Antibody Fv against an AsnC family transcriptional regulator: mutant notes

The target is an AsnC family transcriptional regulator from the Terrabacteria group; the sequence used may be one domain of it.

Target sequence: MAVTAVVLLKLEPGKARQAIQRIGRVVGVREAHVITGPWDGICMAEARDLSALGSLVISKIQRVDGVEDTLTCLVV

Starting antibody Fv (H: heavy chain, L: light chain): VH: QVQLKESGPGILQPSQTLSLTCSFSGFDLSFWDSGVSWIRQPSGKGLEWLAHIYQFDNIAYNPSLKSRLKISKDTSNNQVFLKITSVDTADTATYYCVQKRMRYWGQGTSVTVSS VL: DIVLTQSPGSLAVSLGQRATISCRASESLVDNGQKYLHWYQQKPGQPPKLLIYRASRRASGIPDRFSGSGSRTDFTLTINPVEADDVATYYCQQDVKYPYTFGAGTKLEIK

Co-folded model of the target and the binder:
Amino acid sequence: MAVTAVVLLKLEPGKARQAIQRIGRVVGVREAHVITGPWDGICMAEARDLSALGSLVISKIQRVDGVEDTLTCLVV
Amino acid sequence: QVQLKESGPGILQPSQTLSLTCSFSGFDLSFWDSGVSWIRQPSGKGLEWLAHIYQFDNIAYNPSLKSRLKISKDTSNNQVFLKITSVDTADTATYYCVQKRMRYWGQGTSVTVSS
Amino acid sequence: DIVLTQSPGSLAVSLGQRATISCRASESLVDNGQKYLHWYQQKPGQPPKLLIYRASRRASGIPDRFSGSGSRTDFTLTINPVEADDVATYYCQQDVKYPYTFGAGTKLEIK
Repeated sequence: MAVTAVVLLKLEPGKARQAIQRIGRVVGVREAHVITGPWDGICMAEARDLSALGSLVISKIQRVDGVEDTLTCLVV
Repeated sequence: QVQLKESGPGILQPSQTLSLTCSFSGFDLSFWDSGVSWIRQPSGKGLEWLAHIYQFDNIAYNPSLKSRLKISKDTSNNQVFLKITSVDTADTATYYCVQKRMRYWGQGTSVTVSS
Repeated sequence: DIVLTQSPGSLAVSLGQRATISCRASESLVDNGQKYLHWYQQKPGQPPKLLIYRASRRASGIPDRFSGSGSRTDFTLTINPVEADDVATYYCQQDVKYPYTFGAGTKLEIK
């Protein structure tokens, strides 16, 4: 069954807009936004299963320049 | 605020299984997105990465040791475990658990394999 | 496996002088435009402490007399000026691909 997650992002100051644009182009990411509040960005990620979701976060989202931290929240 | 602490047997004999526990605390909403690695350091020598565990069962092992290593986690108790089977004197080292791309290190636990 | 070769193995530097430590990788440490080379300081009886990440970025609380530079396979840690508190062993480390690997270390002493 497909899985969906909300990924909260801490973004390096001065790189937030570019990082969000790059995150939005990652296969499996539906949308990505800069936000206000204690986190700097948010994206919606989809994967075929939990293992694929973990790989998407570790190997793609976290490797975008300007991403300092993530918090992955599964949609139930 | 993240704090990590290793625990282990101190001393064991060749052929036994080394069991290590990493306990962590602090405000850690993003802990599992960073994962935990195990690293060891023989006295007076360099550092060797052993294993990494990330959420959703994403695991990686050092291939030179893979057949002897098992990493696992207990998310409800904030613990990560490492087992090393069939130990010998070459496994004598200080063992560290580390988090967030090796930014947060535990104090280390000394393990001696003596005959 | 990516081999990291540090040089020198040890060095002695007078207080106030510059220390330069090299790390050379057997493969490029660049992925997606980012340099996955990090530097650690380790004092006896203590765990390693992160100094520089992504080749050139100082970790929080690290004084600006520590700096890093380099590209692809050749990286440098510079300590300028050297102070007594800098007596330690320094390691480079890569996390561009598994297995993560460390250099053999460079021991810095004050002469």

Structures and binding effects on this page are all computed, not measured, so read them as reasonable guesses.

Entry for H:Q55L. Predicted outcome: gain of affinity. Counting residues sequentially along each chain, position 55 is in CDR-H2. In the starting design H:Gln55 only grazes target Thr72. H:Leu55 packs against target Gly54, Val57 and Thr72 instead, although the backbone hydrogen bond from H:Asp33 to target Gln62 drops out. A likely reason for the gain is that a greasy side chain suits this largely apolar patch better than a polar amide does. H:Leu55 stays, and this mutant becomes the template.

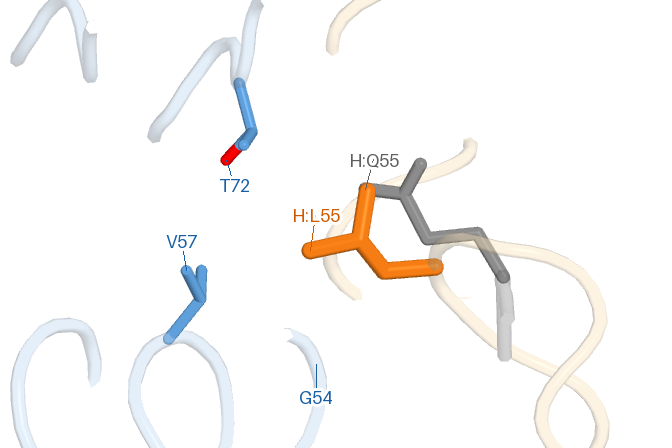
Close-up of H:Q55L, with the old side chain in gray, the new one in orange and target residues Gly54, Val57 and Thr72 in blue. These views use one predicted model apiece and draw its polar contacts as dashes; a bond that most other predictions lack is treated as absent in the text.

Checked H:F56D + L:D31W in silico; looks like a severe binder downgrade. In the template, H:Phe56 in CDR-H2 packs against target Leu50, Leu53, Thr72 and Leu74, while L:Asp31 in CDR-L1 forms a salt bridge with target Lys60. With both swaps made, the complex is no longer placed with confidence, so no new contacts can be read. Putting a negative charge among leucines is probably costly, but L:Trp31 also gives up a charge pair, and the two effects can't be separated here. The template is unchanged.

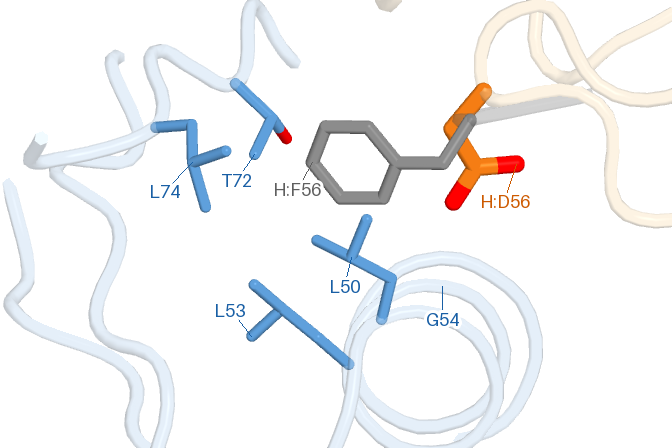
Close-up of H:F56D, with the mutant laid onto the earlier design's pose and target residues Leu50, Leu53, Gly54, Thr72 and Leu74 shown.

Once H:L29S + H:D33S is in the sequence, affinity is predicted to be much lower. Both positions are in CDR-H1. H:Leu29 packs on target Leu71. The side chain of H:Asp33 hydrogen-bonds to target Thr70 and Thr72, including the backbone of Thr72, and also packs along Thr70, Leu71 and Thr72. The mutant has no reliable pose, so what the serines do is unknown. Serine is smaller than either original residue and carries no charge, which may leave both spots underfilled. The pair doesn't show which swap matters more, and the template keeps H:Leu29 and H:Asp33.

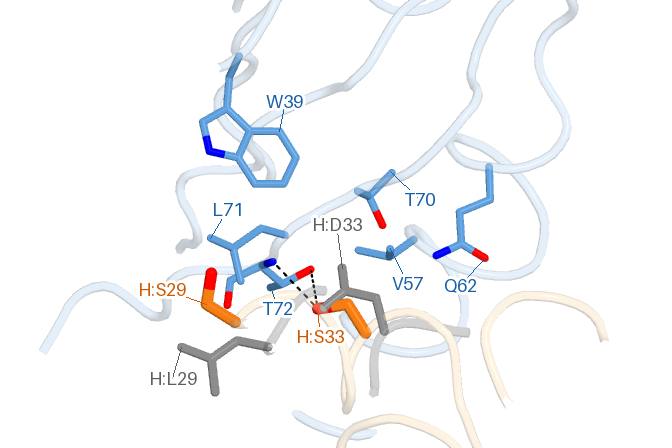
Close-up of H:D33S and H:L29S, with target residues Trp39, Val57, Gln62, Thr70, Leu71 and Thr72 shown.

Introducing L:R57N is predicted to leave binding to the target about intact. L:Arg57 in CDR-L2 packs on target Asp65 and forms a salt bridge with it, but it also sits close to target Lys15, which has the same charge. L:Asn57 has no steady contact with the target. Attraction to the aspartate and repulsion from the lysine may roughly cancel, which would explain why losing both changes so little. With no clear gain, the template keeps L:Arg57.

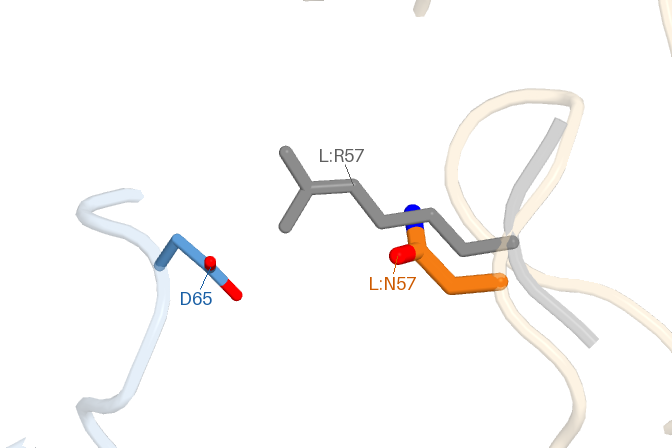
Close-up of L:R57N, with target residue Asp65 shown.

Entry for L:D95Y. Predicted outcome: no real change in affinity. L:Asp95 in CDR-L3 meets target Arg63 through a backbone hydrogen bond, and L:Tyr95 keeps it. That bond doesn't depend on the side chain, which probably explains the tolerance. Elsewhere, H:Phe56 loses its packing on target Leu74, with no visible penalty overall. The template still carries L:Asp95.

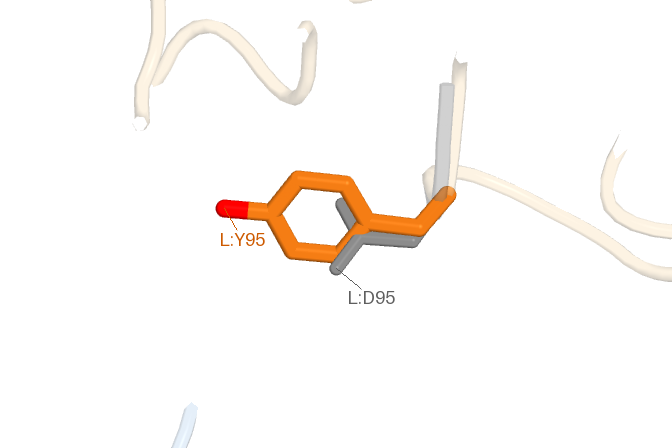
Close-up of L:D95Y, with the old binder laid onto the new pose and no target residue near enough to be drawn.

Checked H:D33T + H:N58D in silico; looks like a severe binder downgrade. H:Asp33 again starts with its hydrogen bonds to target Thr70 and Thr72. H:Asn58, in CDR-H2, makes only slight contact with target Leu50, Ser51 and Gly54. Neither new side chain can be placed reliably. Threonine can still hydrogen-bond but lacks aspartate's charge, a plausible part of the problem, though H:Asp58 changes at the same time. The template stands.

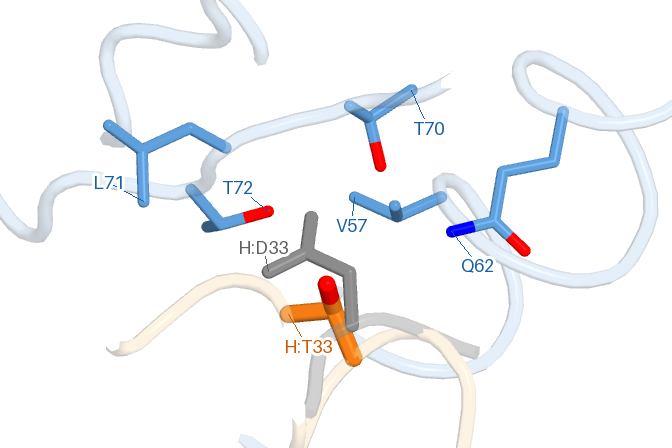
Close-up of H:D33T, with target residues Val57, Gln62, Thr70, Leu71 and Thr72 shown.

Once H:D33I is in the sequence, affinity is predicted to be much lower. This mutant tests position 33 alone. The swap trades a charged, hydrogen-bonding side chain for a purely greasy one, and confidence in the pose is lost. Isoleucine's side chain can't hydrogen-bond to target Thr70 or Thr72, which is the likeliest reason for the drop. H:Asp33 remains in the template.

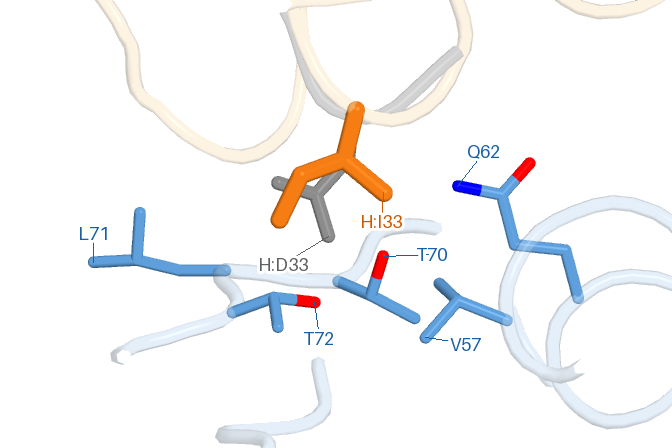
Close-up of H:D33I, with the mutant laid onto the earlier design's pose and target residues Val57, Gln62, Thr70, Leu71 and Thr72 shown.

Introducing H:D33S + H:Y54N + H:L55F is predicted to lower binding to the target severely. Besides the H:Asp33 contacts, the template has H:Tyr54 packing on target Ile58 and H:Leu55 packing on target Gly54, Val57 and Thr72. None of the three replacements has a trustworthy position. Loss of the charge at position 33 may be enough to account for the result, so it says little about H:Asn54 or H:Phe55. The template is unchanged.

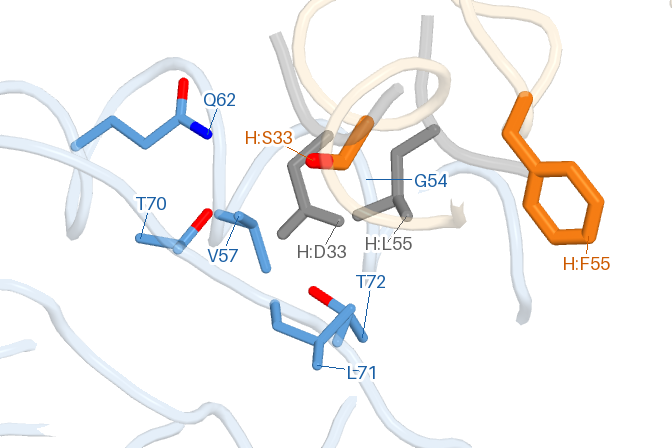
Close-up of H:D33S and H:L55F, with target residues Gly54, Val57, Gln62, Thr70, Leu71 and Thr72 shown.

Entry for H:N58I + L:V96D. Predicted outcome: gain of affinity. H:Asn58 had only slight contact with the target, whereas H:Ile58 packs on target Gly54 and Ile58. In CDR-L3, L:Val96 merely brushed target Arg63, whereas L:Asp96 forms a salt bridge with it. Around them, the H:Asp33 backbone bond to target Gln62 returns, L:Asp31 packs on target Arg63, and H:Leu55 shifts from target Gly54 and Val57 to Ile58. H:Phe56 lets go of target Thr72. Greasy against greasy and negative against positive are both sensible matches, but the swaps came together and their shares are unknown. Both are carried forward in the new template.

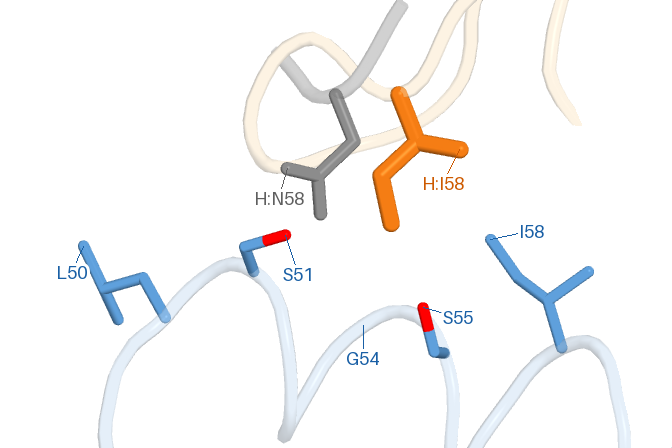
Close-up of H:N58I, with target residues Leu50, Ser51, Gly54, Ser55 and Ile58 shown.

Checked H:R101N in silico; looks like a wash. The side chain of H:Arg101, in CDR-H3, hydrogen-bonds to the backbone of target Glu68. The shorter H:Asn101 hardly reaches that residue. The lost bond probably contributes little to the predicted affinity. The template keeps H:Arg101.

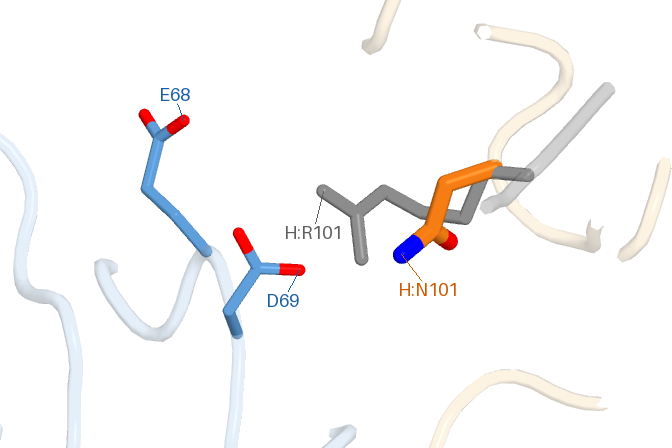
Close-up of H:R101N, with target residues Glu68 and Asp69 shown.

Once H:I58F is in the sequence, affinity is predicted to be lower. H:Ile58 packs on target Gly54 and Ile58; H:Phe58 packs on target Ser55 and Ile58, and H:Leu55 loses its own contact with target Ile58. Both residues are greasy, so size is the likelier issue: the bulkier ring seems to crowd its neighbor. H:Ile58 stays in the template.

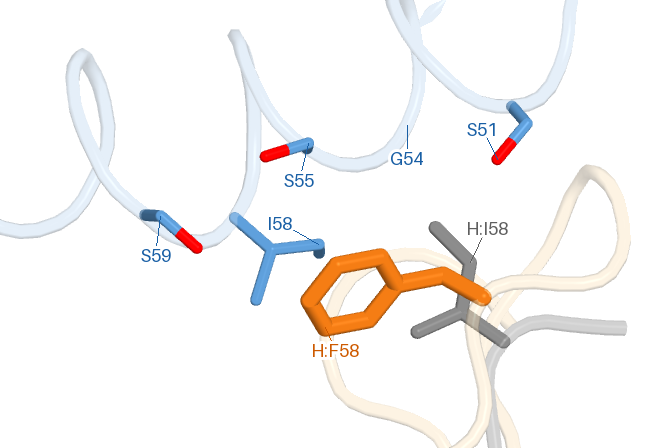
Close-up of H:I58F, with target residues Ser51, Gly54, Ser55, Ile58 and Ser59 shown.

Introducing H:D33Y + L:Q34H + L:D96T is predicted to lower binding to the target severely. In the template, H:Asp33 holds target Thr70 and Thr72, and the side chain of L:Gln34, in CDR-L1, hydrogen-bonds to the backbone of target Val64 while packing on Val64 and Asp65. L:Asp96 pairs with target Arg63. No replacement has a dependable pose. Tyrosine is much larger than aspartate and uncharged, and L:Thr96 can't form a salt bridge, so at least two swaps look unfavorable. Their individual costs stay unknown, and the template stands.

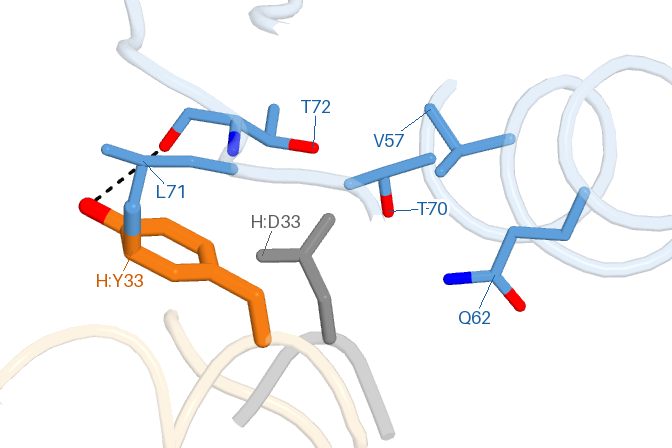
Close-up of H:D33Y, with target residues Val57, Gln62, Thr70, Leu71 and Thr72 shown.

Entry for H:L29S + H:I58N + L:D96L. Predicted outcome: loss of affinity. H:Ser29 still packs on target Leu71. H:Asn58 exchanges its predecessor's packing for a hydrogen bond to target Ser51, and L:Leu96 keeps only a backbone hydrogen bond to target Arg63 where there was a salt bridge. H:Leu55 moves back to target Gly54 and Val57, leaving Ile58, and H:Phe56 regains Thr72. H:Arg101 loses its bond to the backbone of Glu68, and L:Asp31 its packing on Arg63. The missing charge pair with Arg63 may weigh most, but three swaps together can't prove it. The template is unchanged.

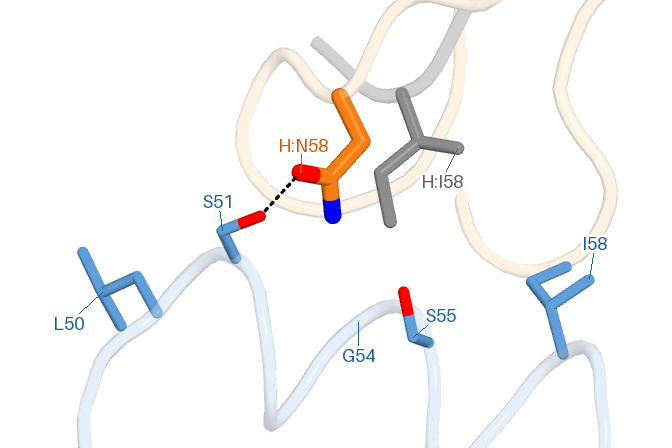
Close-up of H:I58N, with target residues Leu50, Ser51, Gly54, Ser55 and Ile58 shown.

Checked H:D33E in silico; looks like a severe binder downgrade. H:Glu33 keeps the negative charge, the hydrogen bonds to target Thr70 and Thr72, and the packing there. What goes is the backbone bond to target Gln62, along with the packing of H:Ser30 on target Leu71 and of H:Leu55 and H:Ile58 on target Ile58. The longer side chain may push the loop slightly out of place, though these contacts only partly explain so large a drop. H:Asp33 stays in the template.

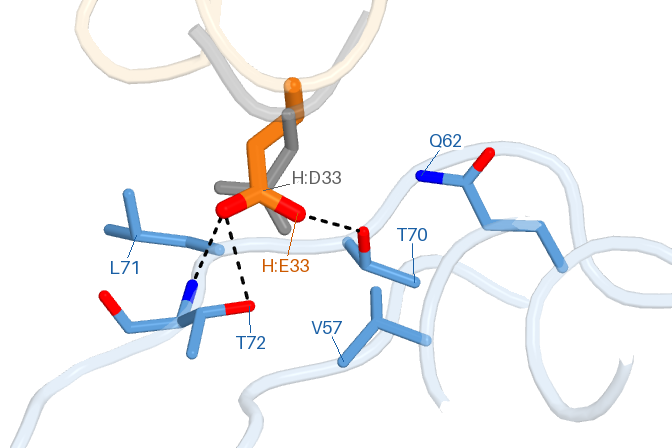
Close-up of H:D33E, with target residues Val57, Gln62, Thr70, Leu71 and Thr72 shown.

Once H:L29T + L:D31A is in the sequence, affinity is predicted to be much lower. H:Thr29 still packs on target Leu71, as H:Leu29 did. L:Asp31 had a salt bridge with target Arg63 and packed on it; L:Ala31 barely meets it. L:Gln34 also loses target Val64, and L:Arg54 in CDR-L2 loses its hydrogen bond to the backbone of Val67. Gains by H:Phe56 at target Thr72 and by L:Arg57 at Asp65 don't make up for this. Removing a negative charge beside Arg63 is a plausible cause, but H:L29T could contribute. The template keeps both original residues.

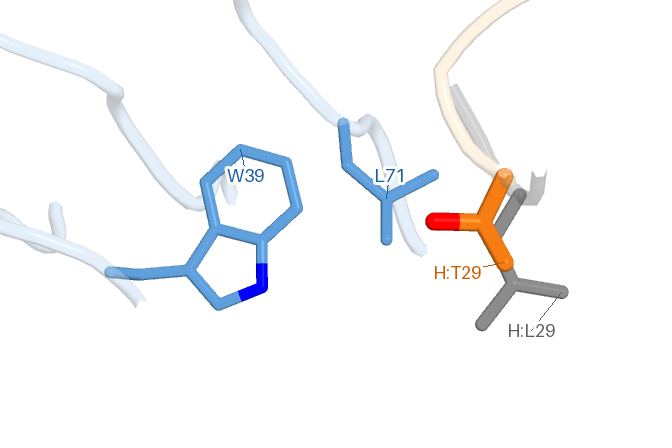
Close-up of H:L29T, with target residues Trp39 and Leu71 shown.

Introducing H:I59K + L:Q34R + L:Y100W is predicted to raise binding to the target. Positions H:59 and L:100 have no steady target contact before or after. L:Gln34 used to hydrogen-bond to the backbone of target Val64; the side chain of L:Arg34 bonds to the backbone of Gln62 and Val67 instead. L:Arg54 gives up the backbone of Val67 for a salt bridge with target Glu68, while L:Asp31 loses its packing on Arg63. The longer arginine probably reaches more of this loop, but the gain belongs to the three swaps jointly. All three enter the template.

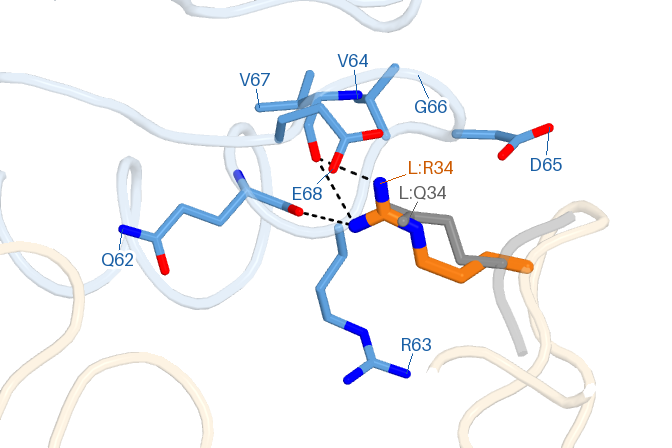
Close-up of L:Q34R, with target residues Gln62, Arg63, Val64, Asp65, Gly66, Val67 and Glu68 shown.

This last template is the best design overall, predicted to bind far better than the start. It combines H:Q55L, H:N58I, H:I59K, L:Q34R, L:V96D and L:Y100W.

Final antibody Fv: VH: QVQLKESGPGILQPSQTLSLTCSFSGFDLSFWDSGVSWIRQPSGKGLEWLAHIYLFDIKAYNPSLKSRLKISKDTSNNQVFLKITSVDTADTATYYCVQKRMRYWGQGTSVTVSS VL: DIVLTQSPGSLAVSLGQRATISCRASESLVDNGRKYLHWYQQKPGQPPKLLIYRASRRASGIPDRFSGSGSRTDFTLTINPVEADDVATYYCQQDDKYPWTFGAGTKLEIK

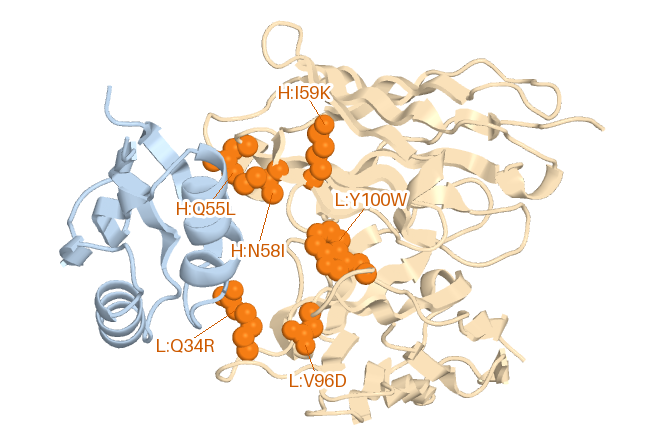
The whole final complex, with the target in pale blue, the binder in pale orange and the side chains that differ from the start as orange spheres.

Taken together, the predictions favor a binder with aspartate at H:33, facing target Thr70 and Thr72. Isoleucine and glutamate each fail there alone, and serine, threonine and tyrosine fail in company, so neither charge nor hydrogen bonding is enough without the right size. Beside it, CDR-H2 should be greasy: leucine at H:55, and at H:58 isoleucine rather than the bulkier phenylalanine. Phenylalanine at H:56 suits the target's leucines, and a charge there is best avoided, though aspartate was tried only alongside another swap. Leucine at H:29 is the cautious choice, since its replacements appear only in losing combinations.

On the light chain, target Arg63 appears to want negative charge, from aspartate at L:31 and L:96, though neither position was tested alone. Arginine at L:34 looks promising for the backbone around target Gln62 and Val67, with the same caveat. Positions L:57, L:95 and H:101 tolerate the single swaps tried, so they offer room for changes made for other reasons.